Antibody Mutants Against the Mercuric Resistance Operon Regulatory Protein

The target is the bacterial mercuric resistance operon regulatory protein: MPSMIMRIGELAKSAGVSVETVRYYQRRGLLDIPERPYGENRHYSTSHRDRLYFIKRAQALGFTLSEISSLLELSASDCAEVESVANRKLLLVREKLNDLAKIEAVLEQAVASCKDRKPYEGCPIIESLIEEKN

The starting antibody Fv, with heavy (H:) and light (L:) chains each numbered sequentially: VH: QVQLVQSGAEVKKPGSSVKVSCKASGYSFTAFRISWVRQAPGQGLEYLGIINQDLEWINYNEKFKGRVTITADKSTSTAYMELSSLRSEDTAVYYCARRLRSTVGGRRRREVWGQGTMVTVSS VL: DVVMTQSPLSLPVTLGQPASISCRSSQSLLFDDDLNFLYWFQQRPGQSPRRLIYEASNLDSGVPDRFSGSGSGTDFTLKISRVEAEDVGVYYCMQGQQLPKTFGQGTKLEIK

Co-folded model of the target and the binder:
């Protein structure tokens, strides 16, 4: 199927964000601002939607907008430069994965503890969530 | 590095058509977006139209309605501009230009222009 | 169509001195209260146009920092802090707010 053409409202809805969020990413240079035809609204494609979805997911994973901008630059010019940039980004991604794996382990343990709980004991999940950070 | 190489100069008679090619080379992972602009001798720049392959659409300057046709061939990374029903006023250098996407705080910002194609319309 | 008006149309300048070119649009070029779709181009004799400034005030890659752009809405300025011999040519402003893209008439910069 060829790319669907959307107006900004349809684009925002398709990616599950507000129009204000789309504008914000455009101002930050993360999302393209296409040309506006005379007497018409700007047209957007599924490519714009896919980029929005990537940005939204990366933010949810704890990437800053600066880091996301860096990740989006992998379309750069030569193999040696691309390899160097990609290695730096890979390290960043691996750090995030490691942090998430630690959180997963804590939550798994808390859930398991909660299943074996007796009614008069405190909730291990609640204790895990309010523990002091170290 | 992206370069745009245009087809060679042409001499045409009034009423005929001309088709100018614009071949992109170098690494590029971004969508193909090409604008066409012309410049009559001793005059300023005038927009003809744009092809945006990411959006799968083309926009033409209404001044040239019905006379300009813009096409592209992804397999050869080549865009084409055809101007029909030529008049002496269409004598100009025709340029293609590729815009890179704007980003706030982006690392590289560039717009690449072809070398120009002189089209001379004379009786 | 959005009309772009440049002034001056001819600009003789002494080497090493500043130069300033004004561009006015018939409609606001401001997008979302932040970005201005105004672009500056340089065309040296016998060459293709080269973009110098994008979005009113940002230098393109490889453009010397003696070039600067300012302004918002309908009024914009290109400045060269110290003119060099290589700066000879014609300068154009262009709006990208609404198709068709439209250019100013051009300003021919010459060394006195």
């Amino acid at each position: 199927m060829p790319s669907m053409i959307m107006r900004i409202g349809e684009l925002a809805k398709s990616a599950g964000v507000s129009v204000e969020t789309v504008r914000y990413y455009q101002r930050r240079g993360l999302l393209d601002i296409p040309e506006r035809p005379y007497g018409e609204n700007r047209h957007y494609s599924t490519s714009h939607r896919d980029r929005l979805y990537f940005i939204k997911r990366a933010q949810a994973l704890g990437f800053t907008l600066s880091e996301i901008s860096s990740l989006l630059e992998l379309s750069a010019s030569d193999c040696a430069e691309v390899e160097s940039v990609a290695n730096r980004k890979l390290l960043l991604v691996r750090e995030k994965l490691n942090d998430l794996a630690k959180i997963e382990a804590v939550l798994e343990q808390a859930v398991a503890s909660c299943k074996d709980r007796k009614p008069y004991e405190g909730c291990p999940i609640i204790e895990s969530l309010i523990e002091e950070k170290n | 590095q992206v370069q745009l190489v245009q087809s060679g100069a042409e001499v045409k008679k009034p009423g005929s058509s001309v088709k100018v090619s614009c071949k992109a080379s170098g690494y590029s992972f971004t969508a193909f977006r090409i604008s066409w602009v012309r410049q009559a001798p001793g005059q300023g720049l005038e927009y003809l139209g744009i092809i945006n392959q990411d959006l799968e659409w083309i926009n033409y300057n209404e001044k040239f309605k019905g006379r300009v046709t813009i096409t592209a061939d992804k397999s050869t990374s080549t865009a084409y501009m055809e101007l029909s029903s030529l008049r002496s006023e269409d004598t100009a250098v025709y340029y293609c230009a590729r815009r890179l996407r704007s980003t706030v705080g982006g690392r590289r910002r560039r717009e690449v222009w072809g070398q120009g194609t002189m089209v001379t319309v004379s009786s | 169509d959005v009309v772009m008006t440049q002034s001056p149309l001819s600009l003789p300048v002494t080497l090493g001195q500043p130069a300033s070119i004004s561009c006015r649009s018939s409609q606001s070029l401001l997008f979302d209260d932040d970005l201005n779709f105004l672009y500056w181009f340089q065309q040296r004799p016998g060459q293709s146009p080269r973009r110098l400034i994008y979005e009113a005030s940002n230098l393109d890659s490889g453009v010397p920092d003696r070039f600067s752009g300012s302004g918002s809405g309908t009024d914009f300025t290109l400045k060269i802090s110290r003119v060099e011999a290589e700066d000879v040519g014609v300068y154009y402003c262009m709006q990208g707010q609404q198709l068709p893209k439209t250019f100013g008439q051009g300003t021919k910069l010459e060394i006195k």

All structures and binding changes here are computed predictions that no measurement has confirmed.

Problem: With the starting design as the reference, what does isoleucine in place of L:Phe31 do?

Solution: Computed binding goes down sharply, and the change is dropped. In CDR-L1, L:Phe31 lies against target Arg23, Ile33 and Arg42, and the mutant cannot be placed reliably. A flat ring probably fits between these side chains better than branched isoleucine.

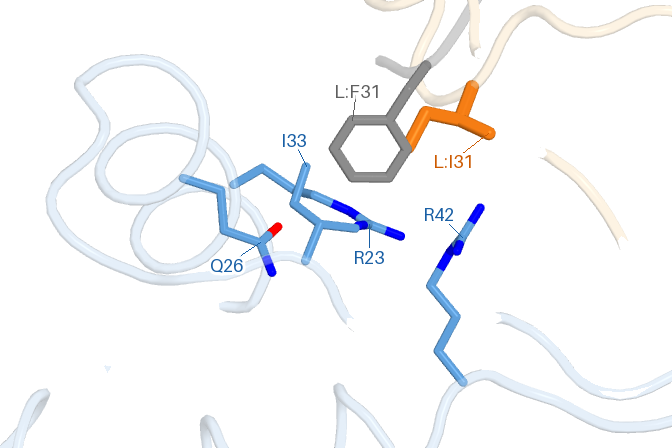
Isoleucine (orange) in place of L:Phe31 (gray), with target Arg23, Ile33 and Arg42 (blue). In every panel, a dashed line is a polar contact in that particular model; only those that persist from model to model count as bonds in the text.

Problem: What if phenylalanine in place of H:Tyr27 accompanies isoleucine in place of L:Phe31?

Solution: The predicted effect is strongly negative, so the reference stays. H:Tyr27 rests on target Ser77 and Asp78, and phenylalanine keeps its ring without the hydroxyl. No dependable pose emerges, but the isoleucine alone could account for the loss.

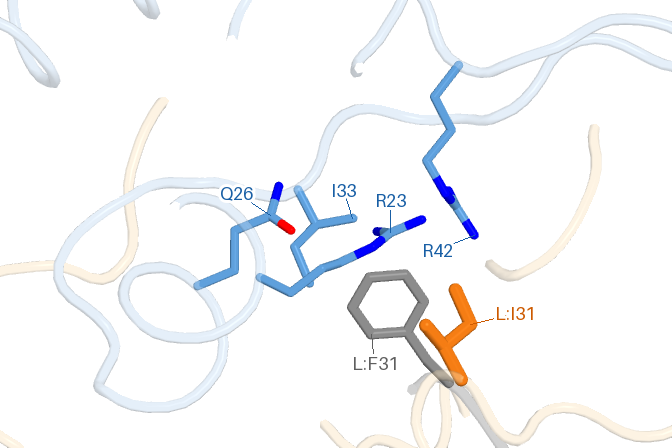
Isoleucine in place of L:Phe31, with target Arg23, Ile33 and Arg42.

Problem: How does a mutant fare with alanine in place of H:Val104 and phenylalanine in place of L:Gln97?

Solution: Computed binding holds about level, and neither change is kept. The valine sits against target Gly29, whereas the smaller alanine only grazes Arg27 and Gly29. L:Gln97 brushes target Arg36 and Arg42, while phenylalanine settles against Arg36. Lost and gained packing may cancel.

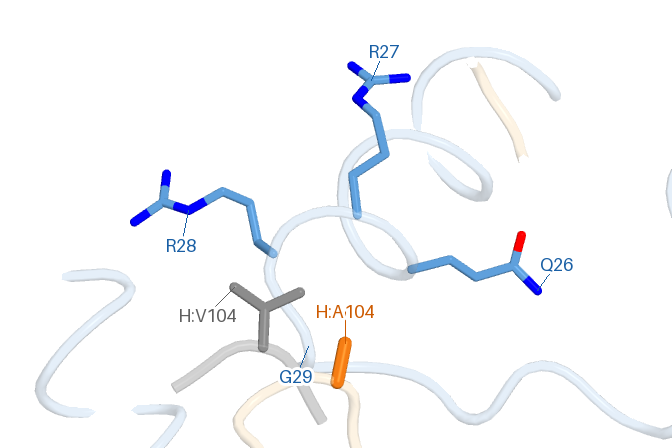
Alanine in place of H:Val104, with target Arg27 and Gly29.

Problem: What follows from tyrosine in place of H:Phe29 and asparagine in place of H:Asp54?

Solution: Computed binding goes down, and the reference stands. H:Phe29 only skims target Leu74 and Ala76, while H:Asp54 in CDR-H2 hydrogen-bonds to Ser45 and Ser47. A neutral amide may accept those bonds less well, but the mutant's pose is uncertain and neither change is isolated.

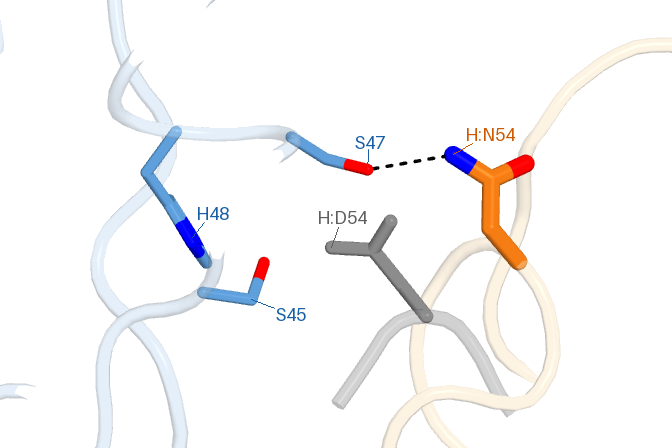
Asparagine in place of H:Asp54, with target Ser45 and Ser47.

Problem: What is the effect of tyrosine in place of L:Gln98?

Solution: A large fall in computed binding leaves the reference as it is. This CDR-L3 glutamine hydrogen-bonds to target Arg36 and fits against Arg36 and Tyr38. The mutant has no trustworthy pose; a bulky ring may be unable to mimic the flexible amide.

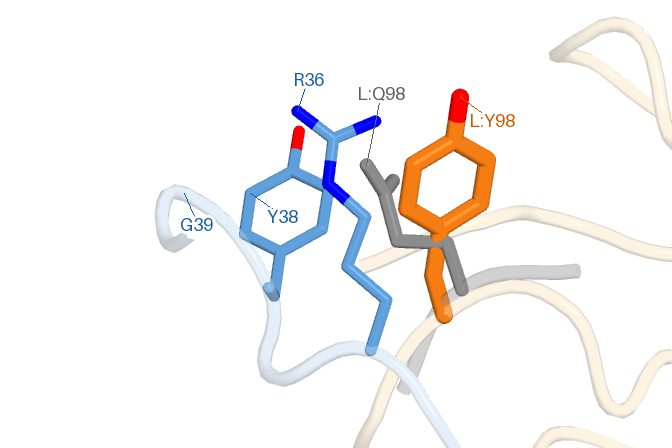
Tyrosine in place of L:Gln98, with target Arg36 and Tyr38.

Problem: What happens with histidine in place of H:Phe29?

Solution: The predicted effect is roughly neutral, and phenylalanine stays. Its faint contacts with target Leu74 and Ala76 disappear, and H:Glu56 comes away from target Pro2. These contacts apparently contribute little.

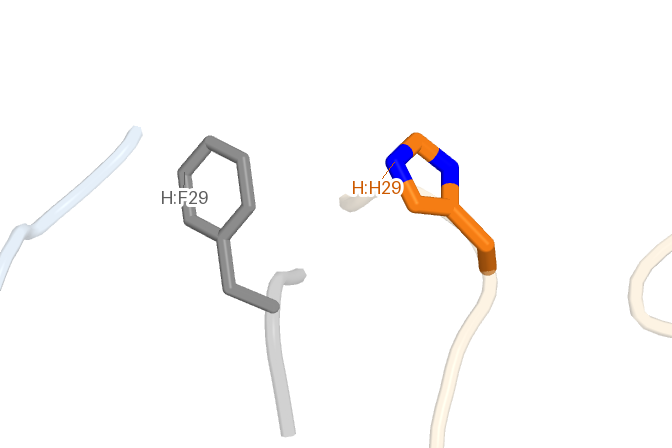
Histidine in place of H:Phe29, with the earlier binder overlaid on the new pose.

Problem: What do threonine in place of H:Tyr27 and arginine in place of H:Glu56 do together?

Solution: Computed binding hardly moves, so neither is retained. Threonine gives up the tyrosine's contact with target Ser77 and Asp78. Arginine still meets target Pro2 but loses the hydrogen bond to the Ser3 backbone, and H:Leu55 leaves His48. In possible compensation, H:Asp54 gains a backbone hydrogen bond with target Ser3, and H:Trp57 reaches Pro37.

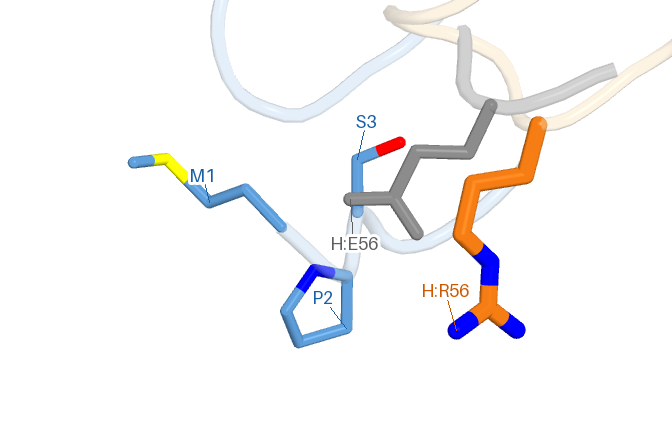
Arginine in place of H:Glu56, with target Pro2 and Ser3.

Problem: How about threonine in place of H:Ser102 with glutamate in place of L:Phe31?

Solution: Predicted binding is essentially unchanged, and the reference stays. Serine grazes target Gly29, while threonine grazes Glu73 and Ser75. Glutamate trades the ring's packing for a salt bridge with target Arg42. Elsewhere, L:Lys101 gains a salt bridge to target Glu35, L:Asp32 loses its own to Arg27, and H:Leu55 leaves His48. Charge pairing may make up for the missing ring.

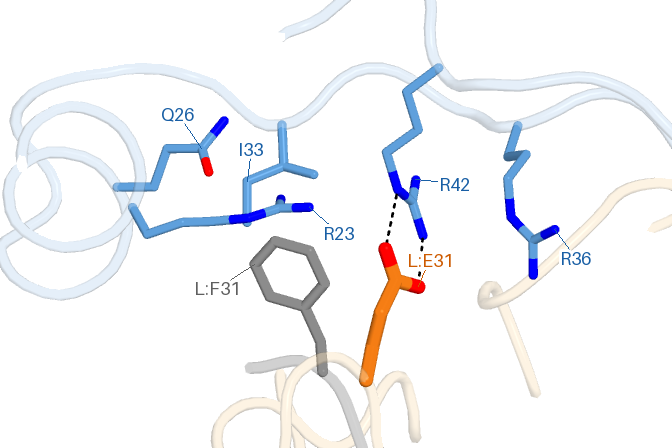
Glutamate in place of L:Phe31, with target Arg23, Ile33 and Arg42.

Problem: What comes of tyrosine in place of H:Arg107 and leucine in place of L:Gln97?

Solution: The predicted effect is negative, and both are set aside. H:Arg107 has no lasting target contact, and L:Gln97 only brushes target Arg36 and Arg42. With no reliable mutant pose, the contacts do not explain the loss.

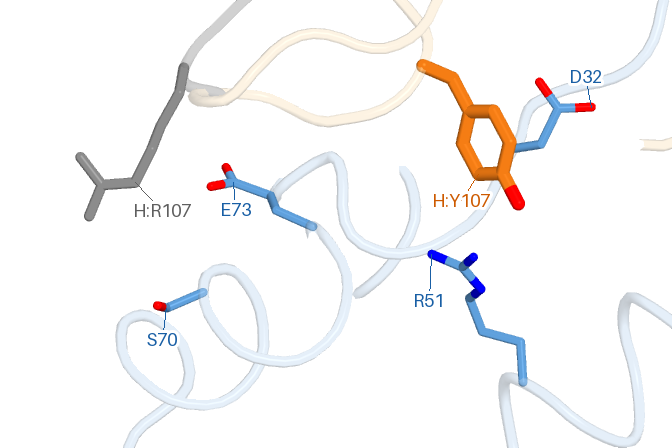
Tyrosine in place of H:Arg107, overlaid on the earlier pose, with target Asp32, Arg51 and Glu73.

Problem: Where does computed binding go with histidine in place of H:Ile50 and aspartate in place of L:Phe31?

Solution: It goes far down, and the reference holds. The changes replace the side chains lying against target Glu35 and against Arg23, Ile33 and Arg42, respectively, and no clear pose results. Aspartate may be too short to pair with Arg42 as glutamate does, though the histidine could equally be responsible.

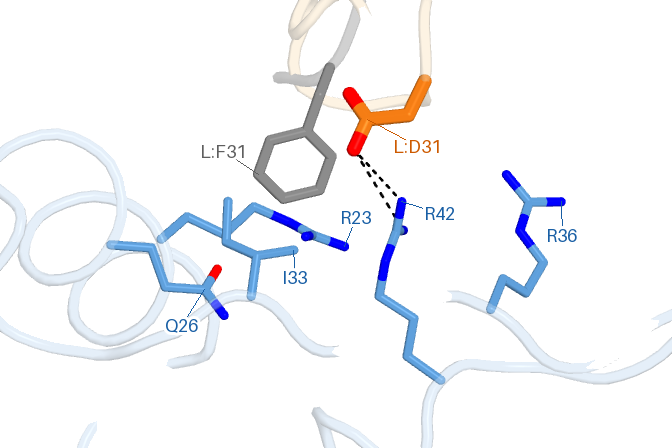
Aspartate in place of L:Phe31, with target Arg23, Ile33 and Arg42.

Problem: What does tyrosine in place of L:Asp34 do?

Solution: Computed binding goes up, and this mutant becomes the reference. Both residues lie against target Arg27, but a ring plausibly offers the arginine a broader surface. The pose also shifts: H:Trp57 meets target Glu35, while H:Leu55 leaves His43, Tyr44 and Ser45. The gain therefore need not be purely local.

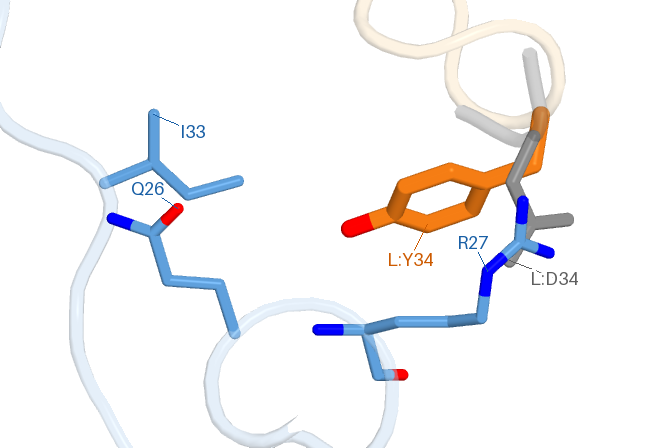
Tyrosine in place of L:Asp34, with target Gln26, Arg27 and Ile33.

Problem: With L:Tyr34 present, what follows from leucine in place of H:Arg99 and valine in place of H:Arg101?

Solution: The predicted effect is positive, and both CDR-H3 changes join the reference. Beforehand, H:Arg99 has no persistent contact, its starting salt bridge to target Glu35 already gone, and H:Arg101 only skims Asp32. Now leucine grazes target Glu35 and valine sits against it. The pose shifts again, giving H:Asp54 hydrogen bonds to target Ser3 and Ser45, while H:Glu56 parts from Ser3, H:Trp57 from Glu35 and L:Gln97 from Arg42. Compact nonpolar residues may let the loop settle closer, though neither change can be credited alone.

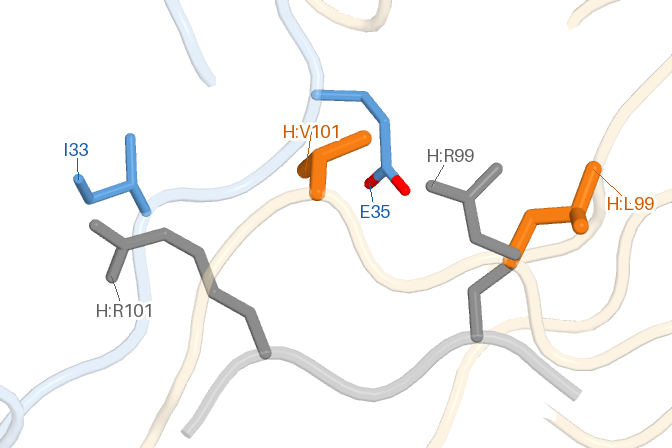
Leucine in place of H:Arg99 and valine in place of H:Arg101, with the earlier binder overlaid on the new pose beside target Ile33 and Glu35.

Problem: How does serine in place of H:Asp54 fare?

Solution: Computed binding goes down, so aspartate stays. It hydrogen-bonds to target Ser3, Ser45 and Ser47, whereas serine holds no stable contact, probably for want of reach and charge. H:Leu55 also leaves target Ile5. New hydrogen bonds from H:Trp57 to target His43 and from L:Gln97 to Arg42 apparently fail to compensate.

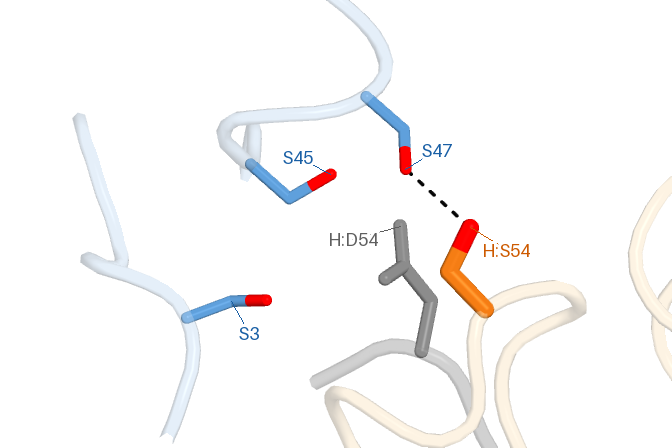
Serine in place of H:Asp54, with target Ser3, Ser45 and Ser47.

Problem: What happens with serine in place of H:Gly105 and glycine in place of L:Asp32?

Solution: Predicted binding drops steeply, and neither change is kept. H:Gly105 shares a backbone hydrogen bond with target Gly29, while L:Asp32 lightly touches Arg23 and Arg27. The mutant's pose is unresolved. Removing glycine from one loop and adding it to another could disturb either.

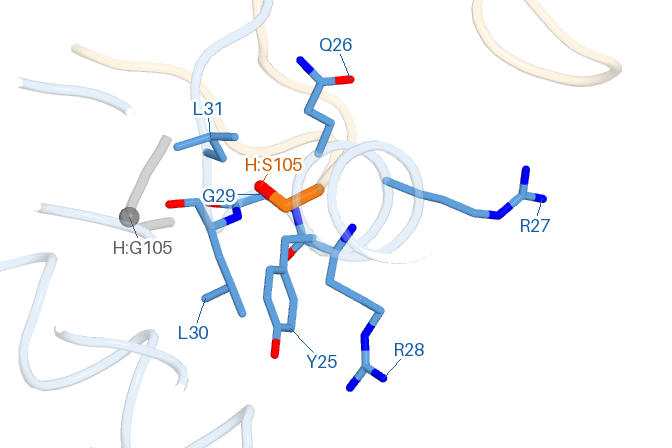
Serine in place of H:Gly105, overlaid on the earlier pose, with target Arg28, Gly29 and Leu30.

The best design carries L:Tyr34, H:Leu99 and H:Val101: VH: QVQLVQSGAEVKKPGSSVKVSCKASGYSFTAFRISWVRQAPGQGLEYLGIINQDLEWINYNEKFKGRVTITADKSTSTAYMELSSLRSEDTAVYYCARLLVSTVGGRRRREVWGQGTMVTVSS VL: DVVMTQSPLSLPVTLGQPASISCRSSQSLLFDDYLNFLYWFQQRPGQSPRRLIYEASNLDSGVPDRFSGSGSGTDFTLKISRVEAEDVGVYYCMQGQQLPKTFGQGTKLEIK

Its computed binding is far above that of the start, and its interface is modelled with moderate confidence.

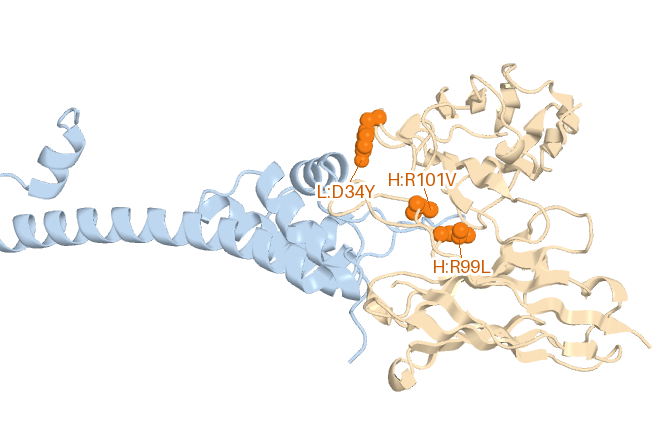
The final complex, with the target pale blue, the binder pale orange and the changed side chains as orange spheres.

Against this target, the predictions favor aromatic CDR-L1 side chains: L:Phe31 against target Arg23, Ile33 and Arg42, and L:Tyr34 against Arg27. They also favor the amide of L:Gln98 at target Arg36, the carboxylate of H:Asp54 among Ser3, Ser45 and Ser47, and the nonpolar pair H:Leu99 and H:Val101 near Glu35, whose charge is met by H:Arg33 and L:Lys101.

They disfavor isoleucine at L:31, tyrosine at L:98 and serine at H:54. Evidence from paired changes is less certain: glutamate at L:31 appears tolerated, while aspartate there, or replacing H:Gly105 and L:Asp32 together, accompanies a large predicted loss.